A minibinder for a PqqD family protein from Subtercola boreus

The starting design was a 91-residue minibinder that lay against its target, a PqqD family protein from Subtercola boreus, by way of a short strand and two helices. All structures and effects described here were computed, and none was confirmed by experiment.

Target sequence: MSEMAADTIVEALRSASIEHPDRVLLLPLEVDGCRPVELAGSGRMIWEAISERPGTMTELVAGLAEKNGRAPTELEADVVAFVDSLVTVGLVRRTGPGAAAVGA

Starting design: NSGLEFYVIDANGNIPSASSLIEKYPSLAKAMEKLDEVAEKIQKKARKLEKEGASEEAKKKLEKEKERLYQEALKEFADALYAALEEEEKQ

Folding the sequences together gives this model.
């Protein structure tokens, strides 16, 4: 078994939402003390990609890079940081894809 | 800083609070206060149901009430936010 961790799975959590032409407002429903979150521009694009289906972080970055005509390495750090912000506010969960580790 | 806040996540993934916008527009502040009131009301009801060992039906009813109340309050917040953003664009 490879000792390198497999890529994480990124999935959207339940939220209340109001869509506007230029932005989306979200309220996380799976955390206590939730606060409204406003997303626009590329942040809205990233959220919408996650919401369409769960997938690996690598797949998310690759899809966004293709849509924007850029190499995945140009976007990866920014997309990962943004996804982690969505985790922090309770809109997204990241989980390991999780082949069980073979213990030594 | 009143403890009222909402988040605008920027392109770099930073999570700045938008408290200055709330301070500038009283209707937005009121909408935030309503969200906090709903949150407190729902949390109290949820804790009471758990302490009482409430049925799954009672928990499901509370979840539906939670969704309805939050969607209503979010709509009011959205209306206040959109109005404030239009006013900002008049500069």

The binder's strand paired with the target backbone at Pro36 and Glu38. Its second helix faced target Arg35 and Pro36, while its third ran across a largely nonpolar surface formed by target Ile18, Leu25, Leu27 and Leu29. At each step, substitutions were made in the binder and compared with the reference, the best design up to that point, which changed only when a variant surpassed it.

Step 1. L74F altered a third-helix leucine that rested against target Ala16, Ser17, Ile18, Leu25, Leu26 and Leu27. The substitution was predicted to impair binding. Phenylalanine kept these neighbors and reached target Pro36, but binder Lys75 lost touch with target Ile18. The larger, flat ring may have fitted the site less closely than leucine.

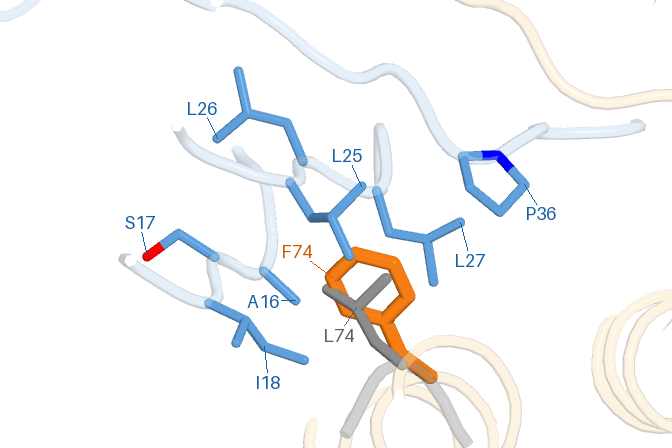
L74F, with the old side chain in gray, the new in orange, and target residues, including Ile18, Leu25, Leu27 and Pro36, in blue. The close-ups each come from a single predicted structure, whose polar contacts are dashed; some don't hold up in repeat predictions, and the text doesn't count them.

Step 2. In F6L+K66V+F77E, the binder's Phe6 had touched target Pro36, Lys66 had hydrogen-bonded to the backbone of target Leu29, and Phe77 had covered target Leu25 and Pro36. The combination was computed to be strongly unfavorable, and no reliable complex emerged. A carboxylate on a nonpolar patch is a plausible cause, although the substitutions were not tested separately.

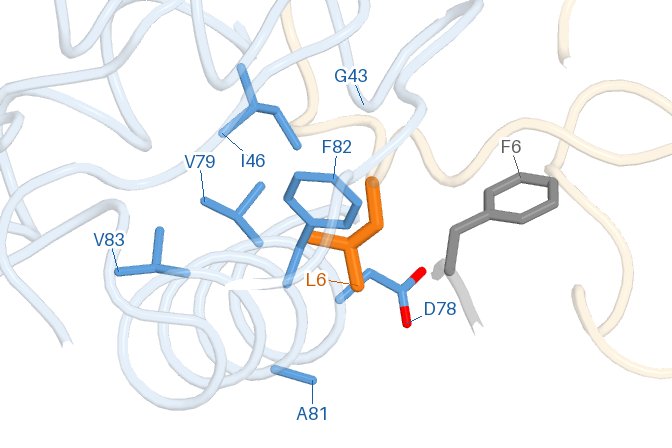
F6L, with the variant laid onto the reference pose, near target Asp78, Val79 and Phe82.

Step 3. F6V shortened the loop residue that lay against target Pro36. This was expected to reduce affinity. The binder shifted, Val6 met target Phe82 instead, and binder Ile9 parted from target Val37 and Val89. The aromatic ring may have helped hold the neighboring strand in place in this design.

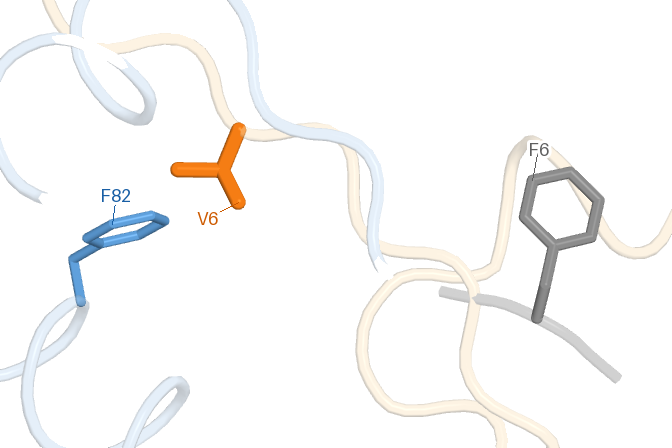
F6V beside target Phe82, with the old binder laid onto the new pose.

Step 4. F6L+Y7S+E67Q involved Phe6, next to target Pro36; Tyr7, which touched target Arg35 and Val37 and made the backbone pairing; and Glu67, which formed a salt bridge with target Arg14 and leaned on Leu29. Binding was predicted to be severely impaired. The binder could not be placed with confidence, so the loss of aromatic bulk could not be distinguished from the loss of charge.

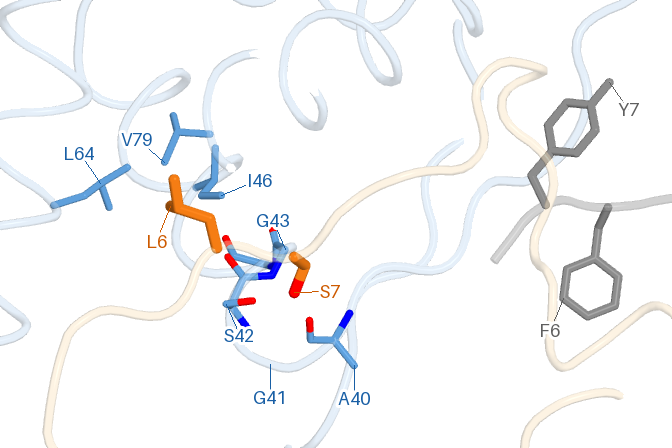
Y7S and F6L, with the variant laid onto the reference pose, near target Ala40, Ser42 and Arg44.

Step 5. L35A+Q71N+L74Q changed Leu35, which contacted target Pro36; Gln71, which touched target Ala16 and hydrogen-bonded to the Ser17 backbone; and Leu74, at the center of the nonpolar surface. The set was predicted to be highly deleterious and left the binding mode unresolved. Burying a polar amide at position 74 may have been costly, as may shortening the other side chains.

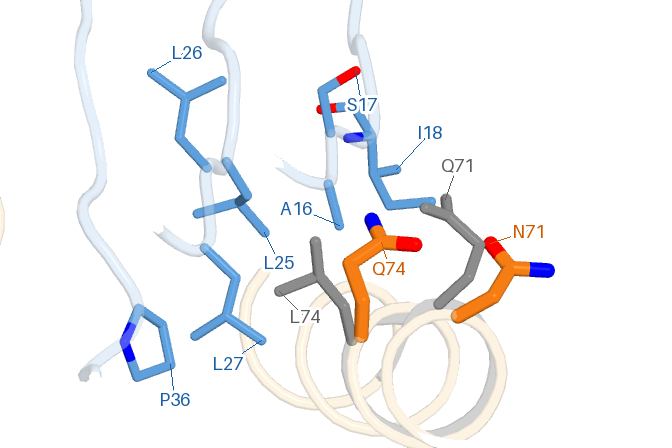
L74Q and Q71N, with the variant laid onto the reference pose, near target Ala16, Ser17, Ile18 and Leu27.

Step 6. E5G removed a loop side chain that only grazed target Arg35 and Pro36. The change was predicted to be neutral, and the reference stood. Glycine remained just as marginal, suggesting that the glutamate had gained little from the nearby arginine.

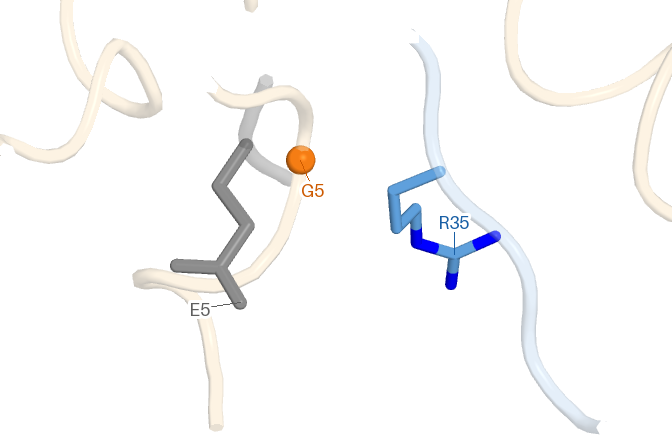
E5G beside target Arg35.

Step 7. I9V+M32W+K75V replaced Ile9, nestled among target Val37, Leu39, Phe82 and Val89; Met32, against target Pro36; and Lys75, against target Ile18. Together they were computed to be unfavorable. Val9 retained only Val37, whereas Trp32 added target Arg35 and Val75 still met Ile18. Binder Leu35 reached target Leu27, and binder Phe77 left target Leu25. Poorer filling of the hydrophobic site around position 9 was a likely contributor, though not an isolated one.

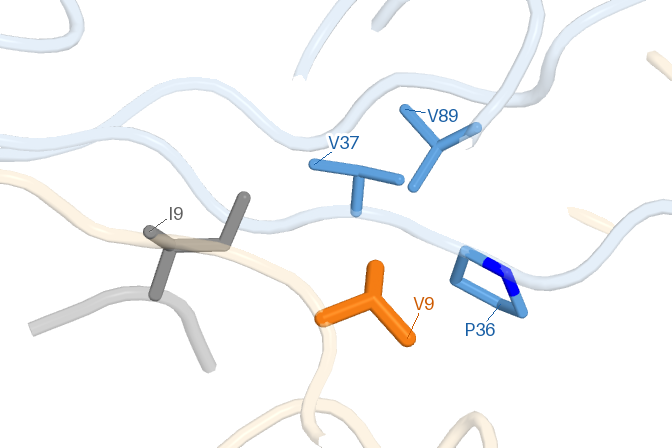
I9V with target Pro36, Val37 and Val89, the old binder laid onto the new pose.

Step 8. Y7R+V8F+A78L altered Tyr7, which paired with the target backbone at Pro36 and Glu38; Val8, at the fringe of target Glu38; and Ala78, which touched target Ile18. A large reduction in affinity was expected. No dependable arrangement of the chains was found, leaving open whether added bulk or a positive charge near target Arg35 was responsible.

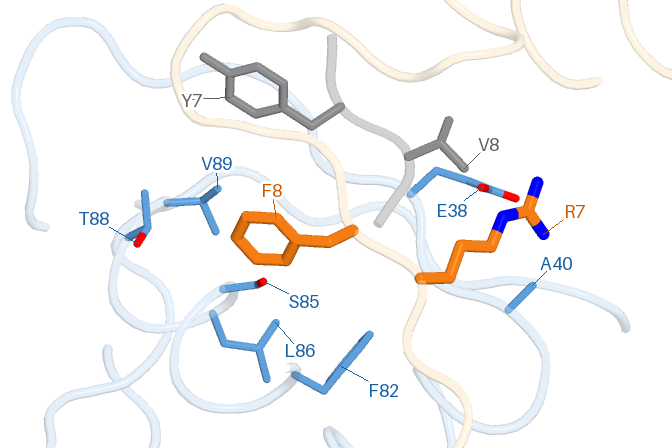
Y7R and V8F, with the variant laid onto the reference pose, near target Glu38, Phe82 and Val89.

Step 9. D36W replaced the second-helix aspartate that formed a salt bridge with target Arg35. This single substitution was predicted to impair binding severely. Tryptophan lay against target Gly33 and Cys34, while binder Tyr7 gained a hydrogen bond to target Arg35 and binder Leu35 reached target Leu27. The indole may have been too bulky beside this target loop, with the lost charge pair a possible further cost.

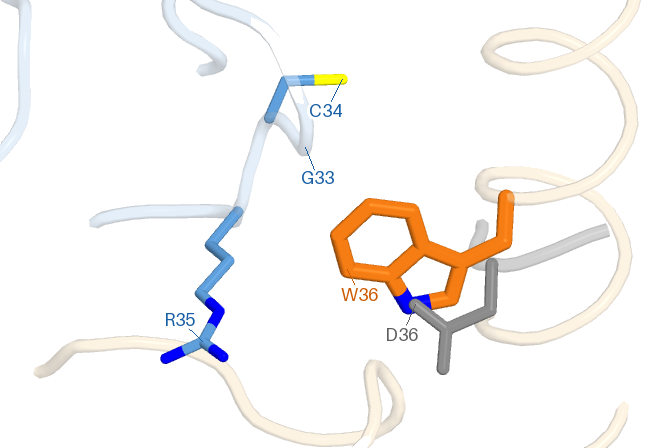
D36W with target Gly33, Cys34 and Arg35.

Step 10. L35I exchanged a second-helix leucine, in contact with target Pro36, for its isomer. The substitution was expected to enhance affinity, and the variant became the reference. Isoleucine touched both Pro36 and Leu27 of the target, although binder Phe77 lost target Leu25 and binder Ala78 lost target Ile18. Branching closer to the backbone appeared to suit the space between the proline and the leucine.

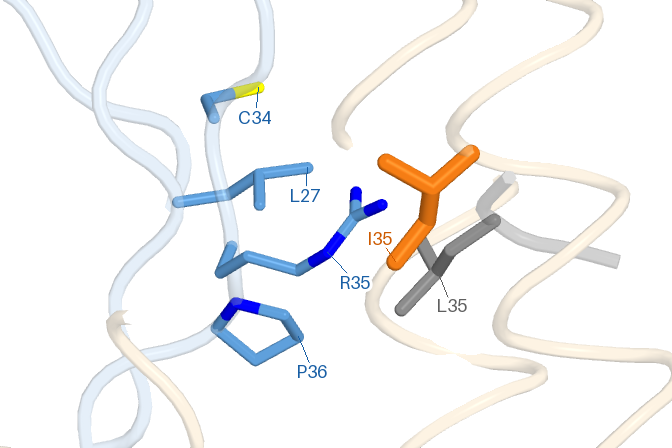
L35I with target Leu27, Cys34, Arg35 and Pro36.

Step 11. E5S+Y7N+L85E came next. In the new reference, the binder's strand sat differently, with Glu5 making a backbone hydrogen bond to target Ser42 and Tyr7 lying along target Glu38, Leu39 and Ala40; binder Leu85 had no lasting partner. The combination was predicted to be beneficial and was carried forward. Asn7 paired with the target backbone at Pro36 and Glu38 and touched Val37, while Ser5 merely brushed target Arg35. Glu85 formed a salt bridge with target Arg23, despite lying near the like-charged target Glu38. Either the strand pairing or the new charge pair could account for the gain.

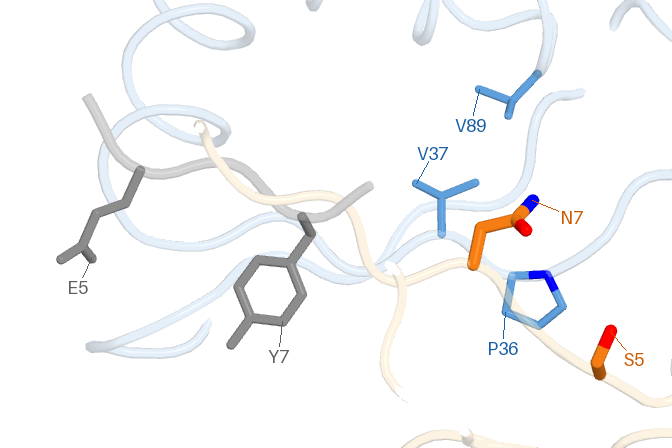
Y7N and E5S with target Pro36, Val37 and Val89, the old binder laid onto the new pose.

Step 12. F6V+V8R+D36Q changed the binder residues that met target Pro36, Glu38 and Arg35, respectively. Little net change in affinity was expected, and the reference was kept. Val6 made a backbone hydrogen bond to target Ser42 and touched Asp78 and Phe82, and binder Leu4 also reached Ser42. Neither Arg8 nor Gln36 held a steady contact. The new loop contacts may have offset the losses, but evidently neither Phe6 nor the Asp36 salt bridge was indispensable in this setting.

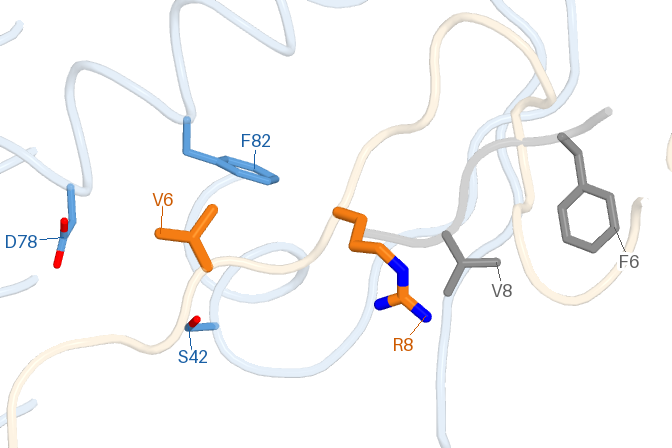
F6V and V8R with target Ser42, Asp78 and Phe82, the old binder laid onto the new pose.

Step 13. A11P+L74M+F77L involved Ala11, at the edge of target Ser42; Leu74, spanning target residues 16 to 18 and 25 to 27; and Phe77, against target Pro36. The variant was computed to be unfavorable. Met74 kept the latter segment and gained Pro36 but gave up Ala16, Ser17 and Ile18. Leu77 still met Pro36, and Pro11 had no stable partner. Binder Ala78 regained target Ile18, while binder Met32 lost target Arg35. Unbranched methionine may have been less able to span both target segments, though the other changes could have contributed.

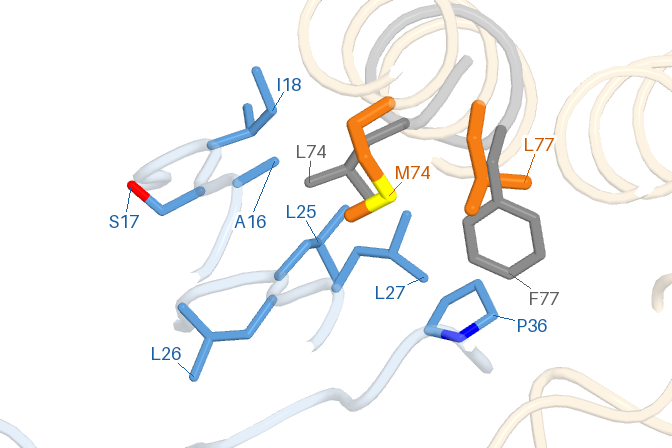
L74M and F77L with target Ile18, Leu25, Leu27 and Pro36.

Step 14. Q43S shortened a second-helix residue that scarcely reached target Asp32. Its predicted effect on binding was negligible, so it was not retained. Serine made no persistent contact, as might be expected at the rim of an interface.

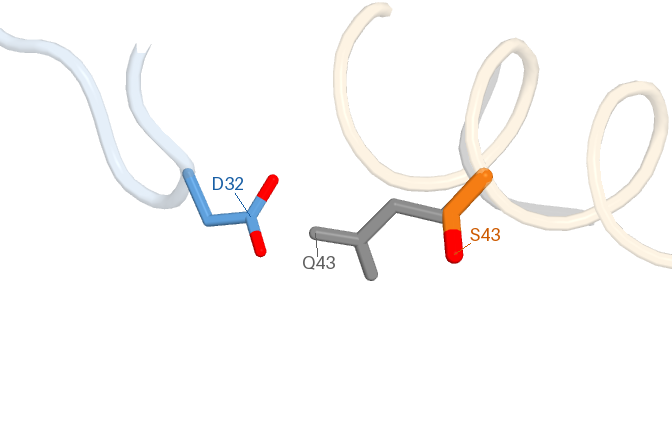
Q43S near target Asp32.

Step 15. I35L restored the original residue where isoleucine touched target Leu27 and Pro36. The reversal was expected to reduce affinity. Leucine contacted only Pro36, and new contacts of binder Leu74 with target Pro36 and binder Ala78 with target Ile18 did not compensate. Together with step 10, this supported a preference for the shape of isoleucine in two different backgrounds.

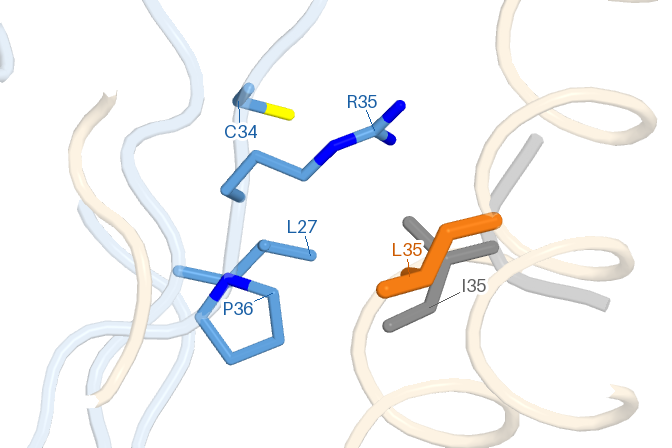
I35L with target Leu27, Cys34, Arg35 and Pro36.

Step 16. V8A+I35Q+Y70F replaced Val8, against target Glu38; Ile35, between target Leu27 and Pro36; and Tyr70, over target Leu27, Leu29 and Cys34. The set was predicted to be deleterious. Ala8 lost its contact and Phe70 no longer reached Cys34, while binder Leu74 gained target Pro36 and binder Ala78 gained target Ile18. Gln35 kept both neighbors, but a polar amide probably suited them less well. The shares of the three substitutions remained unknown.

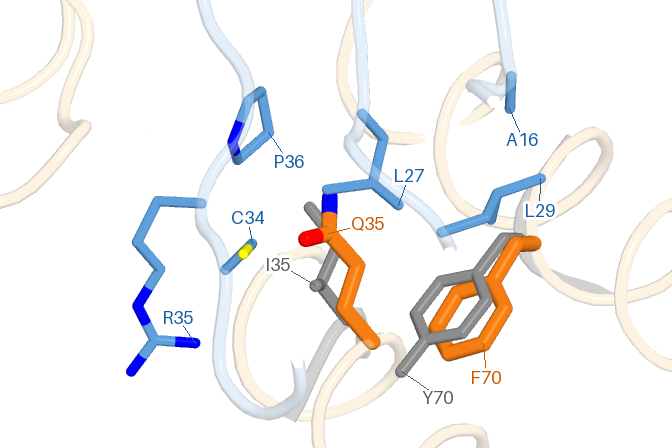
Y70F and I35Q with target Leu27, Leu29, Cys34 and Pro36.

Step 17. V8R, now on its own, changed the strand valine that lay against target Glu38. It was predicted to be neutral and was not adopted. Arginine kept that contact and added a salt bridge to Glu38, but also approached target Arg23. Attraction and repulsion may have roughly cancelled.

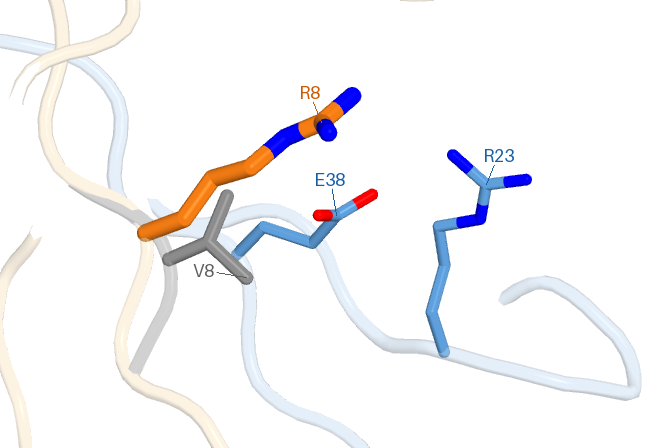
V8R with target Arg23 and Glu38.

Step 18. S5G+Q71L+L74A altered Ser5, just within reach of target Arg35; Gln71, which touched target Ala16 and hydrogen-bonded to the Ser17 backbone; and Leu74, amid the nonpolar surface. The outcome was computed to be strongly unfavorable. Leu71 kept Ala16 without the hydrogen bond, Ala74 retained only target Leu27, and Gly5 skimmed target Arg70. The binder shifted, with its Phe6, Asn7 and Phe77 finding target Leu75, Ser42 and Leu25, while its Ile9 and Leu81 lost target Phe82 and Leu25. Since glycine at position 5 had been tolerated earlier, the third-helix changes were the likelier cause.

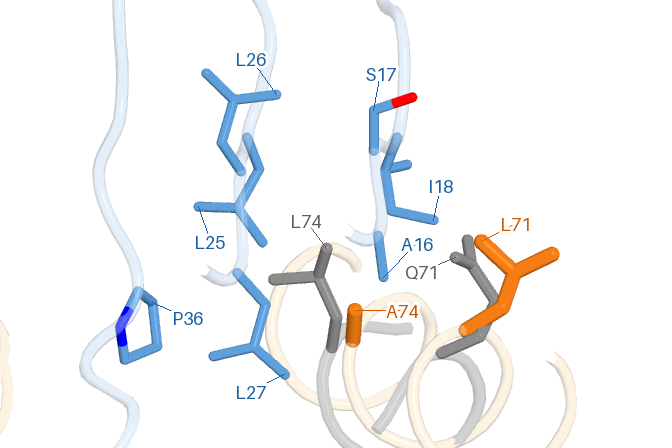
L74A and Q71L with target Ala16, Ser17, Ile18 and Leu27.

The best design overall was that of step 11, carrying E5S+Y7N+L35I+L85E. It was predicted to bind better than the starting design, and its interface was modelled with confidence.

Final design: NSGLSFNVIDANGNIPSASSLIEKYPSLAKAMEKIDEVAEKIQKKARKLEKEGASEEAKKKLEKEKERLYQEALKEFADALYAAEEEEEKQ

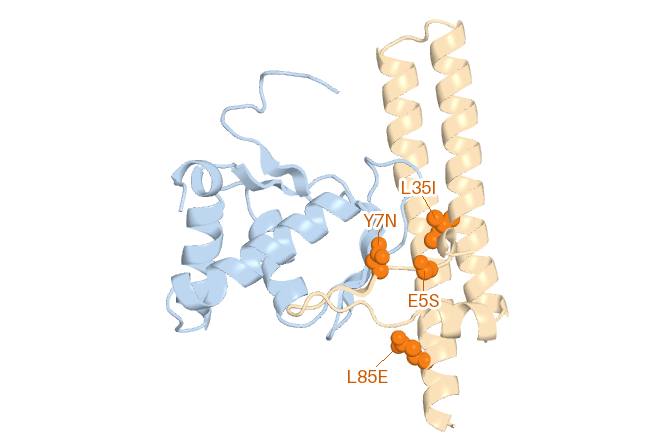
The final complex, with the target in pale blue, the binder in pale orange and side chains that differ from the start as orange spheres.

The predictions favored a binder that covered the target's nonpolar surface with side chains of well-matched shape. Leucine at binder position 74 spanned target Ile18, Leu25 and Leu27, and every variant that replaced it fared worse, although only phenylalanine was tested alone. The clearest preference was for isoleucine at position 35, between target Leu27 and Pro36. Binder Tyr70, Phe77 and Leu81 extended this hydrophobic cover. Along the strand, the favored design paired Asn7 with the target backbone at Pro36 and Glu38 and set Ile9 against target Val37, Leu39 and Phe82.

Polar groups bordered this core. Binder Glu63 and Glu67 faced target Arg14, binder Asp36 faced target Arg35, and binder Glu85 faced target Arg23, while binder Lys66 and Gln71 hydrogen-bonded to the target backbone. Their individual worth was not established, and binder positions 5, 8 and 43 tolerated the single substitutions tried. The predictions argued against aromatic bulk at binder positions 36 and 74 and, less directly, against small or polar residues at 35 and 74, a shorter side chain at 9 and a charge at 77.